Substitutions in an antibody Fv against a PPC domain-containing DNA-binding protein

Target, from an unclassified Chryseobacterium: MNLQFFTGNLWYAQKIENTYIVSVNEEENILRGLSDFLKTQEIKSGKISGIGYLSEVVIRYFDPASQKQVDHILNGLVELSEISGNISEINGKPMLYLRINLNIDGYTTLTGQLLDAKVCGKAEFFVHPPEGSIINFKNKILNVNMNNWSCS

Starting heavy (HC) and light (LC) variable domains, each numbered sequentially: VH: QVQLQQSGAELAKPGASVNLSCKASGYTFTDSYMHWVKQRPGQGLEWIGYINPEFDYASYNQQFKDKATLTADKSSSTAYMQLSRLTYEDSSVYYCARDKGEKGSPLGDMDVWGTGTTVTVSS VL: DVLMTQIPLSLPVSLGDQASISCRSSQNLSSSNSEIYVEWYLQKPGQSPKLLIYKVSNRASGVPDRFSGSGSGTDFTLKISRVEAEDLGVYYCFQTNHLPLTFGSGTKLEIK

The predicted pose of the binder on its target:
């Protein structure tokens, strides 16, 4: 088993084969910590998943009652039961798109897009960079961003 | 010295669009959120929304979601607000303000403000 | 949306007087945690707003001791112990507990 260890100002990580286990430091911003890790390891695409405890969460979800996208702040401690998402490159910039499931009171979950959060205790992430020639999709698909989705 | 320098006054016709800019200096642009605030002549302040310039996402007051579009350019340390489909009700002074953030909340502590940009919508 | 109601809308004073400005939120701001994020801003004539108080009672950098903030639940107060000429203008409360963020309607502090 090939173990490599890495540290940054906002995080520390282990690499096992082609997979990183990243811990963002307590009290640090999740997006900043993960983005600094990605920059330091030169990771521009891939998948990310994780668990932990957060605070100062800003989450965006569709509210069926109002039929609108709404943004919500959760300032106190919340448990992150799942986070998952994609790392992509748009206009030369890495972008994180993360979706989360939060436990509110044991019976209620809030699911949506993570816009911001801070580590409260521990937060750990599995980062999977791609293998092979993923760049070929960018060359073939004339950068058909979100319009590439088909709903029939 | 931390400063927010806003673009000059705008005169526009109903139905048009305008782009307002807010150039930051004296701090690392991506370390803070940028808020936009509207003030009609002789009236109070209305919060429009904020942008996170590091990750280029914005959150809006729903009253402005179809009116305002917030963007940021890291290379020029400049935040932008586009106002679309202008009406006479959009005539106002528009401020940008830096969010320094307080522990326990991701938002707040707007400790530095721009000087404001006056937008006048007339025929 | 959280409505922030300020009283009074206009507060005439003499220099040296104590002034007190009230702000009431339409709902309890701490319903999901124990922290309340209410701020106070001063806008002098012809100027941009300036932060005075954050997190209910903390003075921003460079703000004189004569300004103090307090409150809990839905009721918040800004006090000025001895009004000076530089204190004249419009005061706004502002809450950041809930999106959208909302300002109070303003209280104009002016000379009698």
């Amino acid at each position: 088993m090939n173990l490599q260890f890495f540290t940054g100002n906002l995080w520390y990580a282990q690499k096992i084969e082609n997979t990183y286990i990243v811990s963002v430091n307590e009290e640090e911003n999740i997006l900043r910590g993960l983005s600094d890790f990605l920059k330091t390891q030169e990771i521009k695409s891939g998948k990310i998943s994780g668990i932990g405890y957060l605070s100062e969460v800003v989450i965006r979800y569709f509210d069926p009652a109002s039929q609108k996208q709404v943004d919500h702040i959760l300032n106190g401690l919340v448990e992150l039961s799942e986070i998952s998402g994609n790392i992509s490159e748009i206009n030369g910039k890495p972008m994180l798109y993360l979706r989360i499931n939060l436990n509110i009171d044991g019976y209620t979950t809030l699911t949506g897009q993570l816009l911001d959060a801070k580590v409260c205790g521990k937060a750990e992430f599995f980062v999977h960079p791609p293998e092979g020639s993923i760049i070929n999709f960018k060359n073939k698909i004339l950068n058909v961003n979100m319009n590439n989705w088909s709903c029939s | 010295q931390v400063q927010l320098q806003q673009s000059g006054a705008e005169l526009a016709k109903p139905g048009a669009s305008v782009n307002l800019s807010c150039k930051a200096s004296g701090y690392t642009f991506t370390d803070s959120y940028m808020h936009w605030v509207k003030q009609r002549p002789g009236q109070g302040l209305e919060w429009i929304g904020y942008i996170n310039p590091e990750f280029d996402y914005a959150s809006y007051n729903q009253q402005f979601k179809d009116k305002a579009t917030l963007t940021a350019d890291k290379s020029s340390s400049t935040a932008y607000m586009q106002l679309s489909r202008l009406t006479y009700e959009d005539s106002s002074v528009y401020y940008c303000a830096r969010d320094k953030g307080e522990k326990g909340s991701p938002l707040g502590d707007m400790d530095v403000w721009g000087t404001g940009t006056t937008v006048t919508v007339s025929s | 949306d959280v409505l922030m109601t300020q009283i009074p809308l206009s507060l005439p004073v003499s220099l040296g007087d104590q002034a007190s400005i009230s702000c009431r939120s339409s709902q309890n701001l701490s319903s999901s945690n124990s922290e309340i994020y209410v701020e106070w801003y001063l806008q002098k004539p012809g100027q941009s707003p300036k932060l005075l108080i954050y997190k209910v009672s903390n003075r921003a950098s460079g703000v004189p001791d004569r300004f103090s903030g307090s409150g809990s639940g839905t009721d918040f107060t800004l006090k000025i112990s001895r009004v000076e000429a530089e204190d004249l203008g419009v005061y706004y409360c502002f809450q950041t507990n809930h999106l959208p963020l909302t300002f109070g309607s303003g209280t104009k502090l002016e000379i009698k």

All structures and binding outcomes here are computed predictions, not measurements.

1. Problem: How does HC Y50->R + E54->H + S59->G, all in CDR-H2, compare with the starting design? Solution: The mutant is predicted to bind far worse and has no reliable pose. It gives up the HC E54 salt bridge to target R32 and the HC S59 hydrogen bond to target D71, both plausible losses. The starting design stays.

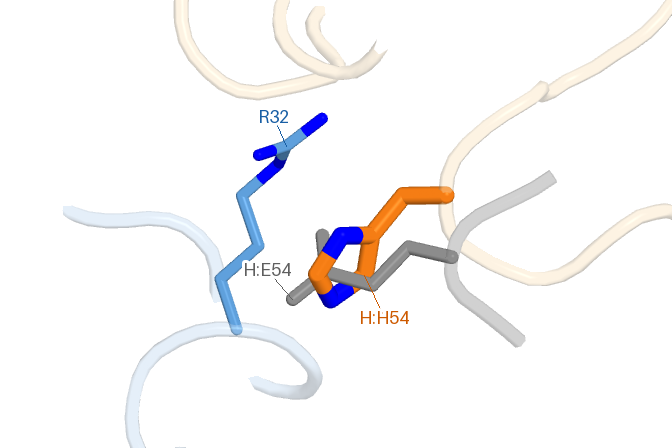
HC E54->H beside target R32, with the old side chain gray, the new one orange and target residues blue. Each close-up shows one of several predicted models, with close polar atoms joined by dashes; some don't hold up in repeat predictions, and the text doesn't count them.

2. Problem: What follows from HC Y50->F + HC S59->R + LC L99->F? Solution: Predicted binding is much worse, with no dependable placement. LC L99 originally packs against target D71 and I73, and HC S59 also meets target D71, so two larger side chains may crowd this strand.

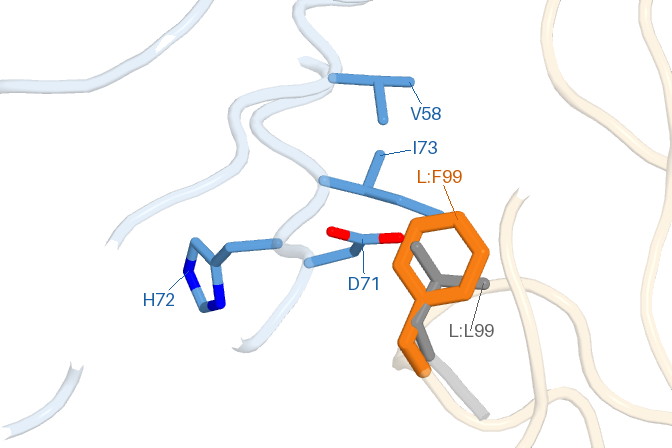
LC L99->F near target V58, D71, H72 and I73, overlaid on the earlier pose.

3. Problem: What does HC S59->N + S105->I do? Solution: This mutant is predicted to bind far worse, and its position is uncertain. Asparagine may not reproduce serine's hydrogen bond to target D71. In CDR-H3, isoleucine adds greasy bulk where HC S105 only grazes the polar target residues E56 and N75.

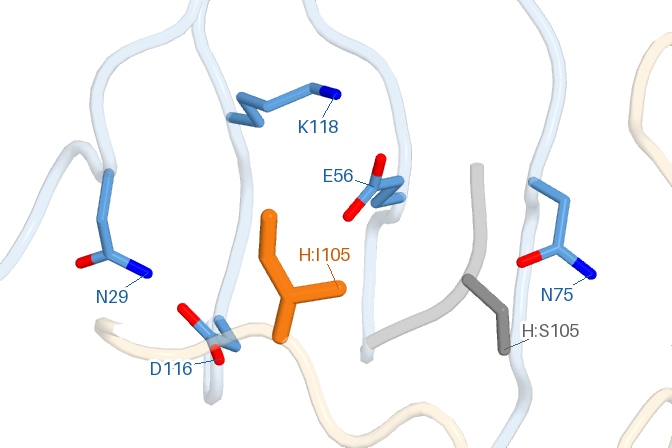
HC S105->I with target N29, E56, N75, D116 and K118, overlaid on the earlier pose.

4. Problem: How does HC F55->V + LC Y37->D + LC H98->Q fare? Solution: It is predicted to bind much worse and finds no convincing pose. HC F55 originally covers target helix residues L31, R32 and S35, while LC Y37 rests on target N75. Shrinking both aromatic residues probably sacrifices packing.

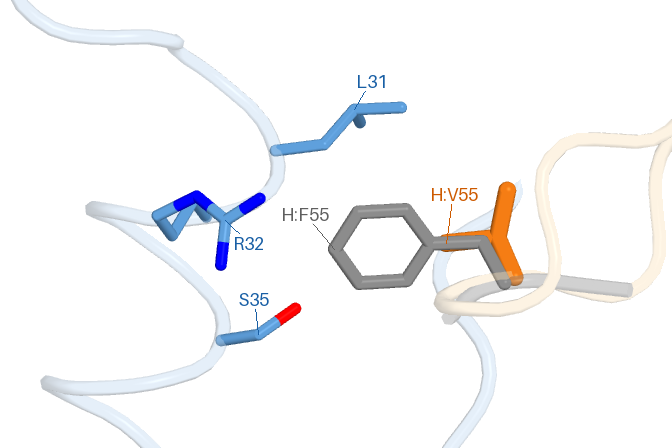
HC F55->V by target L31, R32 and S35, superposed on the earlier pose.

5. Problem: What is the effect of HC T30->N + HC Y50->S + LC N97->L? Solution: Predicted binding is far worse, with no trustworthy pose. The original residues only brush the target: HC T30 at R32, HC Y50 at V58, and LC N97 at I73 and N75. Such light contacts do not explain the drop.

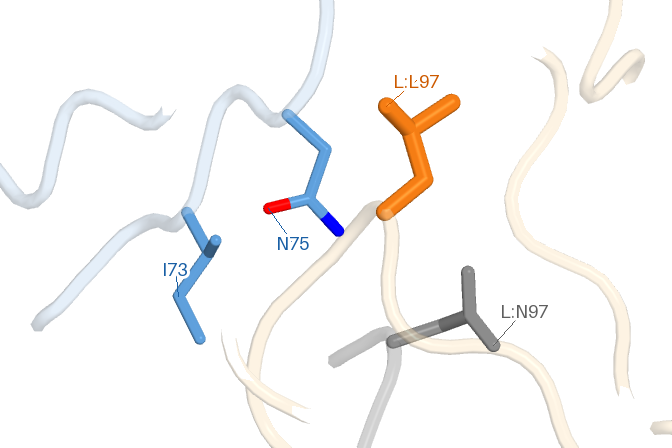
LC N97->L beside target I73 and N75.

6. Problem: What happens with HC S59->N + LC N97->F? Solution: The pair is predicted to bind far worse and cannot be placed reliably. The hydrogen bond to target D71 is again at risk, and a rigid ring in CDR-L3 may fit poorly beside target N75.

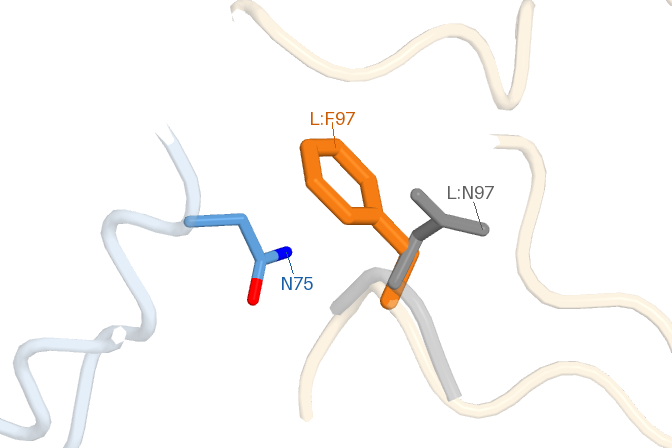
LC N97->F near target N75, overlaid on the earlier pose.

7. Problem: How does HC Y33->S + HC S59->K + LC T96->K compare? Solution: The mutant is predicted to bind much worse, its pose unresolved. Serine is probably too short to keep the hydrogen bond from HC Y33 to target D116. Lysine at HC 59 complements target D71 in charge, but could be repelled by nearby target R60.

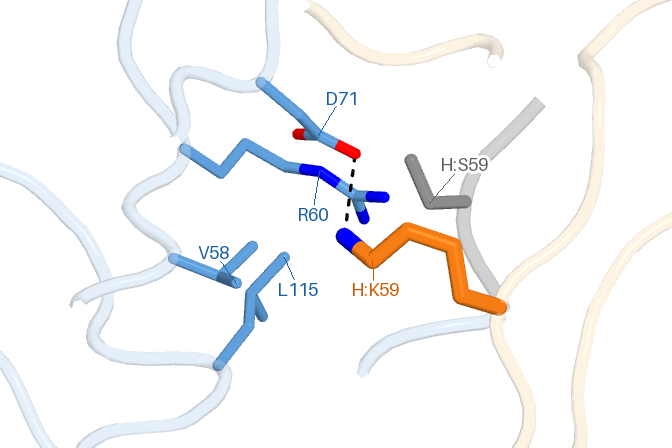
HC S59->K among target V58, R60, D71 and L115.

8. Problem: What comes of HC Y33->F + HC K103->E + LC L99->R? Solution: It is predicted to bind far worse, and no clear pose emerges. Phenylalanine lacks the hydroxyl that bonds to target D116, and glutamate brings negative charge toward target E27 and E56. Arginine may also pack less well than leucine on target I73.

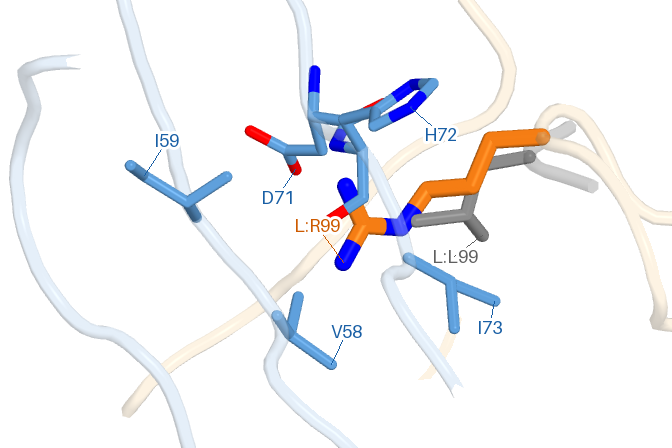
LC L99->R with target V58, I59, D71, H72 and I73, superposed on the earlier pose.

9. Problem: What does HC Y33->I + G104->M + S105->G change? Solution: Predicted binding is much worse, with the placement in doubt. The isoleucine side chain cannot hydrogen-bond to target D116. Moving the glycine along CDR-H3 may also reshape the backbone through which HC G104 bonds to target E56.

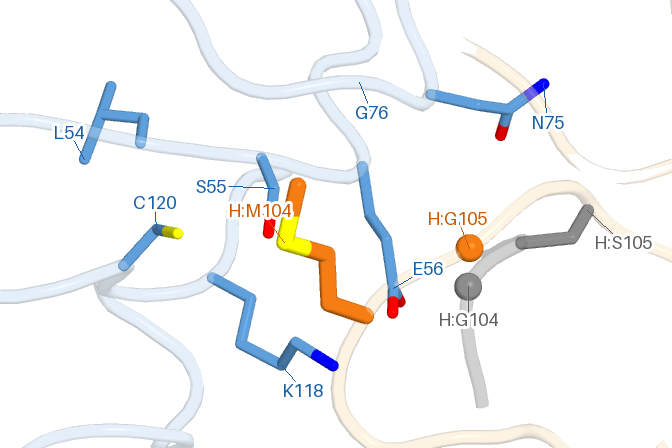
HC G104->M + S105->G near target E56, N75, G76 and K118, overlaid on the earlier pose.

10. Problem: How does HC Y57->E + P106->G perform? Solution: It is predicted to bind about equally well, in a shifted pose. HC E57 loses tyrosine's hydrogen bond to the target L115 backbone, but still packs on that residue and forms a salt bridge with target R60. HC G106 trades proline's packing on target E56, V58 and I73 for a backbone hydrogen bond to target E56. Hydrogen bonds appear with target S35, E56 and N75, while HC E54 and F55 lose their salt bridge and packing with target R32, and HC Q62 loses its bond to target Q69. Gains and losses seem to cancel, and the starting design remains the best design so far.

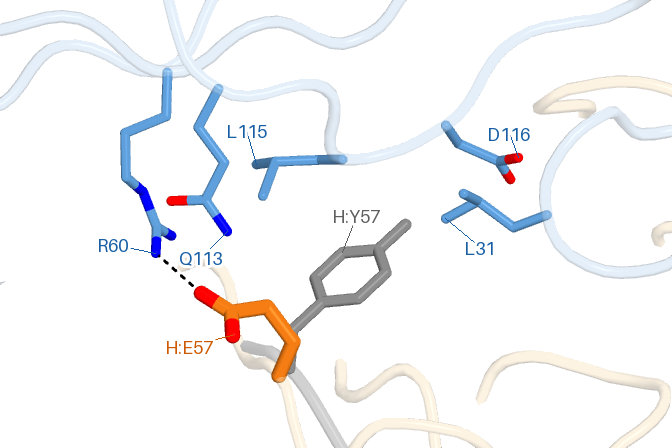
HC Y57->E among target L31, R60, Q113, L115 and D116.

11. Problem: What results from HC E54->D + F55->H? Solution: The mutant is predicted to bind far worse and lacks a credible pose. Aspartate keeps the charge but may fall short of target R32, while the more polar histidine may suit target L31 less well than phenylalanine does.

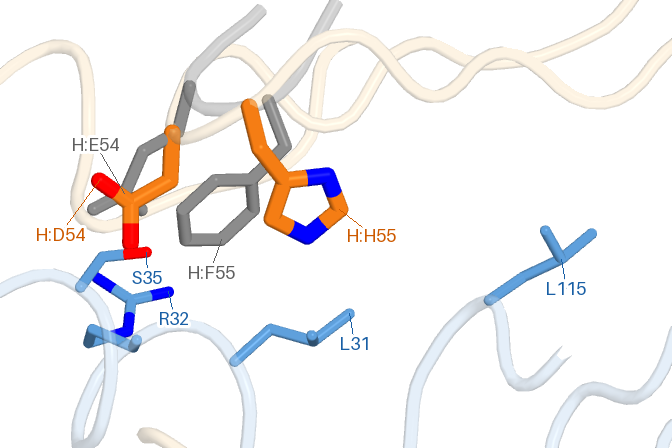
HC E54->D + F55->H beside target L31, R32, S35 and L115.

12. Problem: How does HC Y50->D + HC Y57->R + LC L99->R fare? Solution: Predicted binding is much worse, without a settled pose. Charges replace residues lying against hydrophobic target V58, L115 and I73. Since glutamate at HC 57 is tolerated in mutant 10, arginine's positive charge near target R60 may matter more than losing the ring.

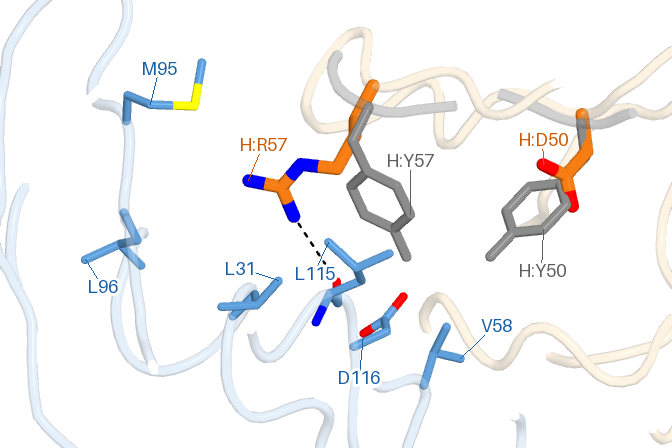
HC Y50->D + Y57->R near target L31, V58, M95, L115 and D116.

13. Problem: What is the effect of HC D31->E + HC Y33->K + LC N97->M? Solution: This mutant is predicted to bind far better and becomes the best design so far. In CDR-H1, HC K33 turns the hydrogen bond with target D116 into a salt bridge, which serine, phenylalanine and isoleucine cannot form. LC M97 packs on target N75 and makes a backbone hydrogen bond with it; its flexible side chain may fit more easily than leucine or phenylalanine. LC S34 also gains packing on target N75. These gains apparently outweigh losing the salt bridge from HC 31 to target R32 and the bond from HC G104 to target E56, though no substitution can be credited alone.

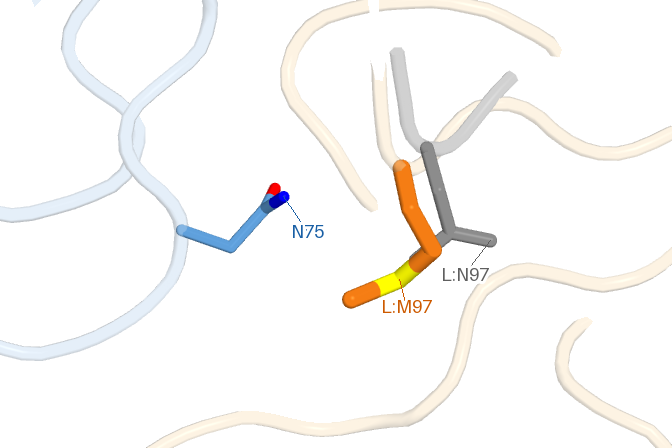
LC N97->M beside target N75.

14. Problem: Starting from mutant 13, what does LC S34->A + T96->I do? Solution: It is predicted to bind better, and both substitutions are kept. Local contacts hardly change: LC A34 still packs on target N75, and LC I96 still only skims target I73. The gains lie in CDR-H3, where HC K103 packs on and forms a salt bridge with target E28, and the HC G104 backbone bonds to target N29. The effect may be indirect, and the contacts do not show how it arises.

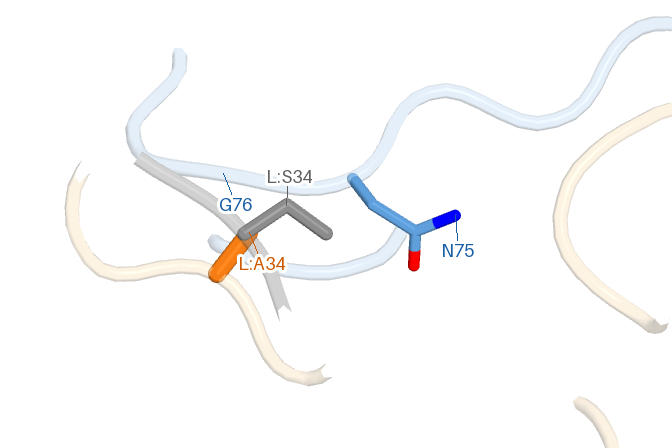
LC S34->A near target N75 and G76.

The best design overall is mutant 14, carrying HC D31->E + Y33->K and LC S34->A + T96->I + N97->M. It is predicted to bind far better than the start, with a confidently modelled interface.

Final sequences: VH: QVQLQQSGAELAKPGASVNLSCKASGYTFTESKMHWVKQRPGQGLEWIGYINPEFDYASYNQQFKDKATLTADKSSSTAYMQLSRLTYEDSSVYYCARDKGEKGSPLGDMDVWGTGTTVTVSS VL: DVLMTQIPLSLPVSLGDQASISCRSSQNLSSSNAEIYVEWYLQKPGQSPKLLIYKVSNRASGVPDRFSGSGSGTDFTLKISRVEAEDLGVYYCFQIMHLPLTFGSGTKLEIK

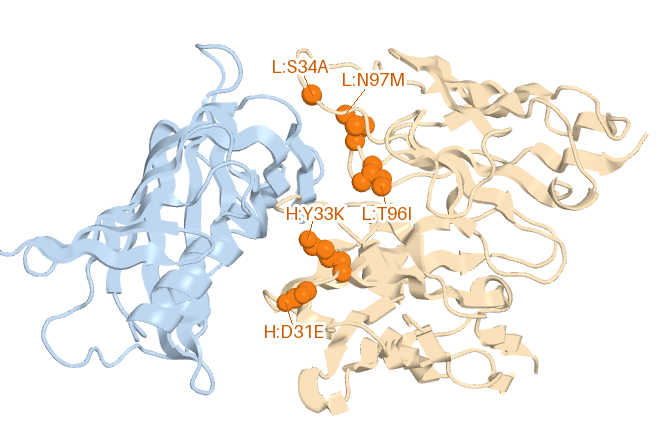
The final complex, with the target pale blue, the binder pale orange and side chains that differ from the start as orange spheres.

The predictions favor lysines at HC 33 and 103 facing target D116 and E28, and glutamate with phenylalanine at HC 54 and 55 against target R32 and L31. Along the target's strands, they favor a small hydroxyl at HC 59 for D71, leucine at LC 99 for D71 to I73, methionine and alanine at LC 97 and 34 for N75, and tyrosine at LC 37 for E56. HC 57 and 106 add packing but tolerate at least one joint change.

The predictions discourage uncharged replacements for HC Y33, arginine at HC 57 or LC 99, and replacing HC Y50, E54, F55 or S59. Every mutant combines substitutions, so these single-position preferences remain inferences.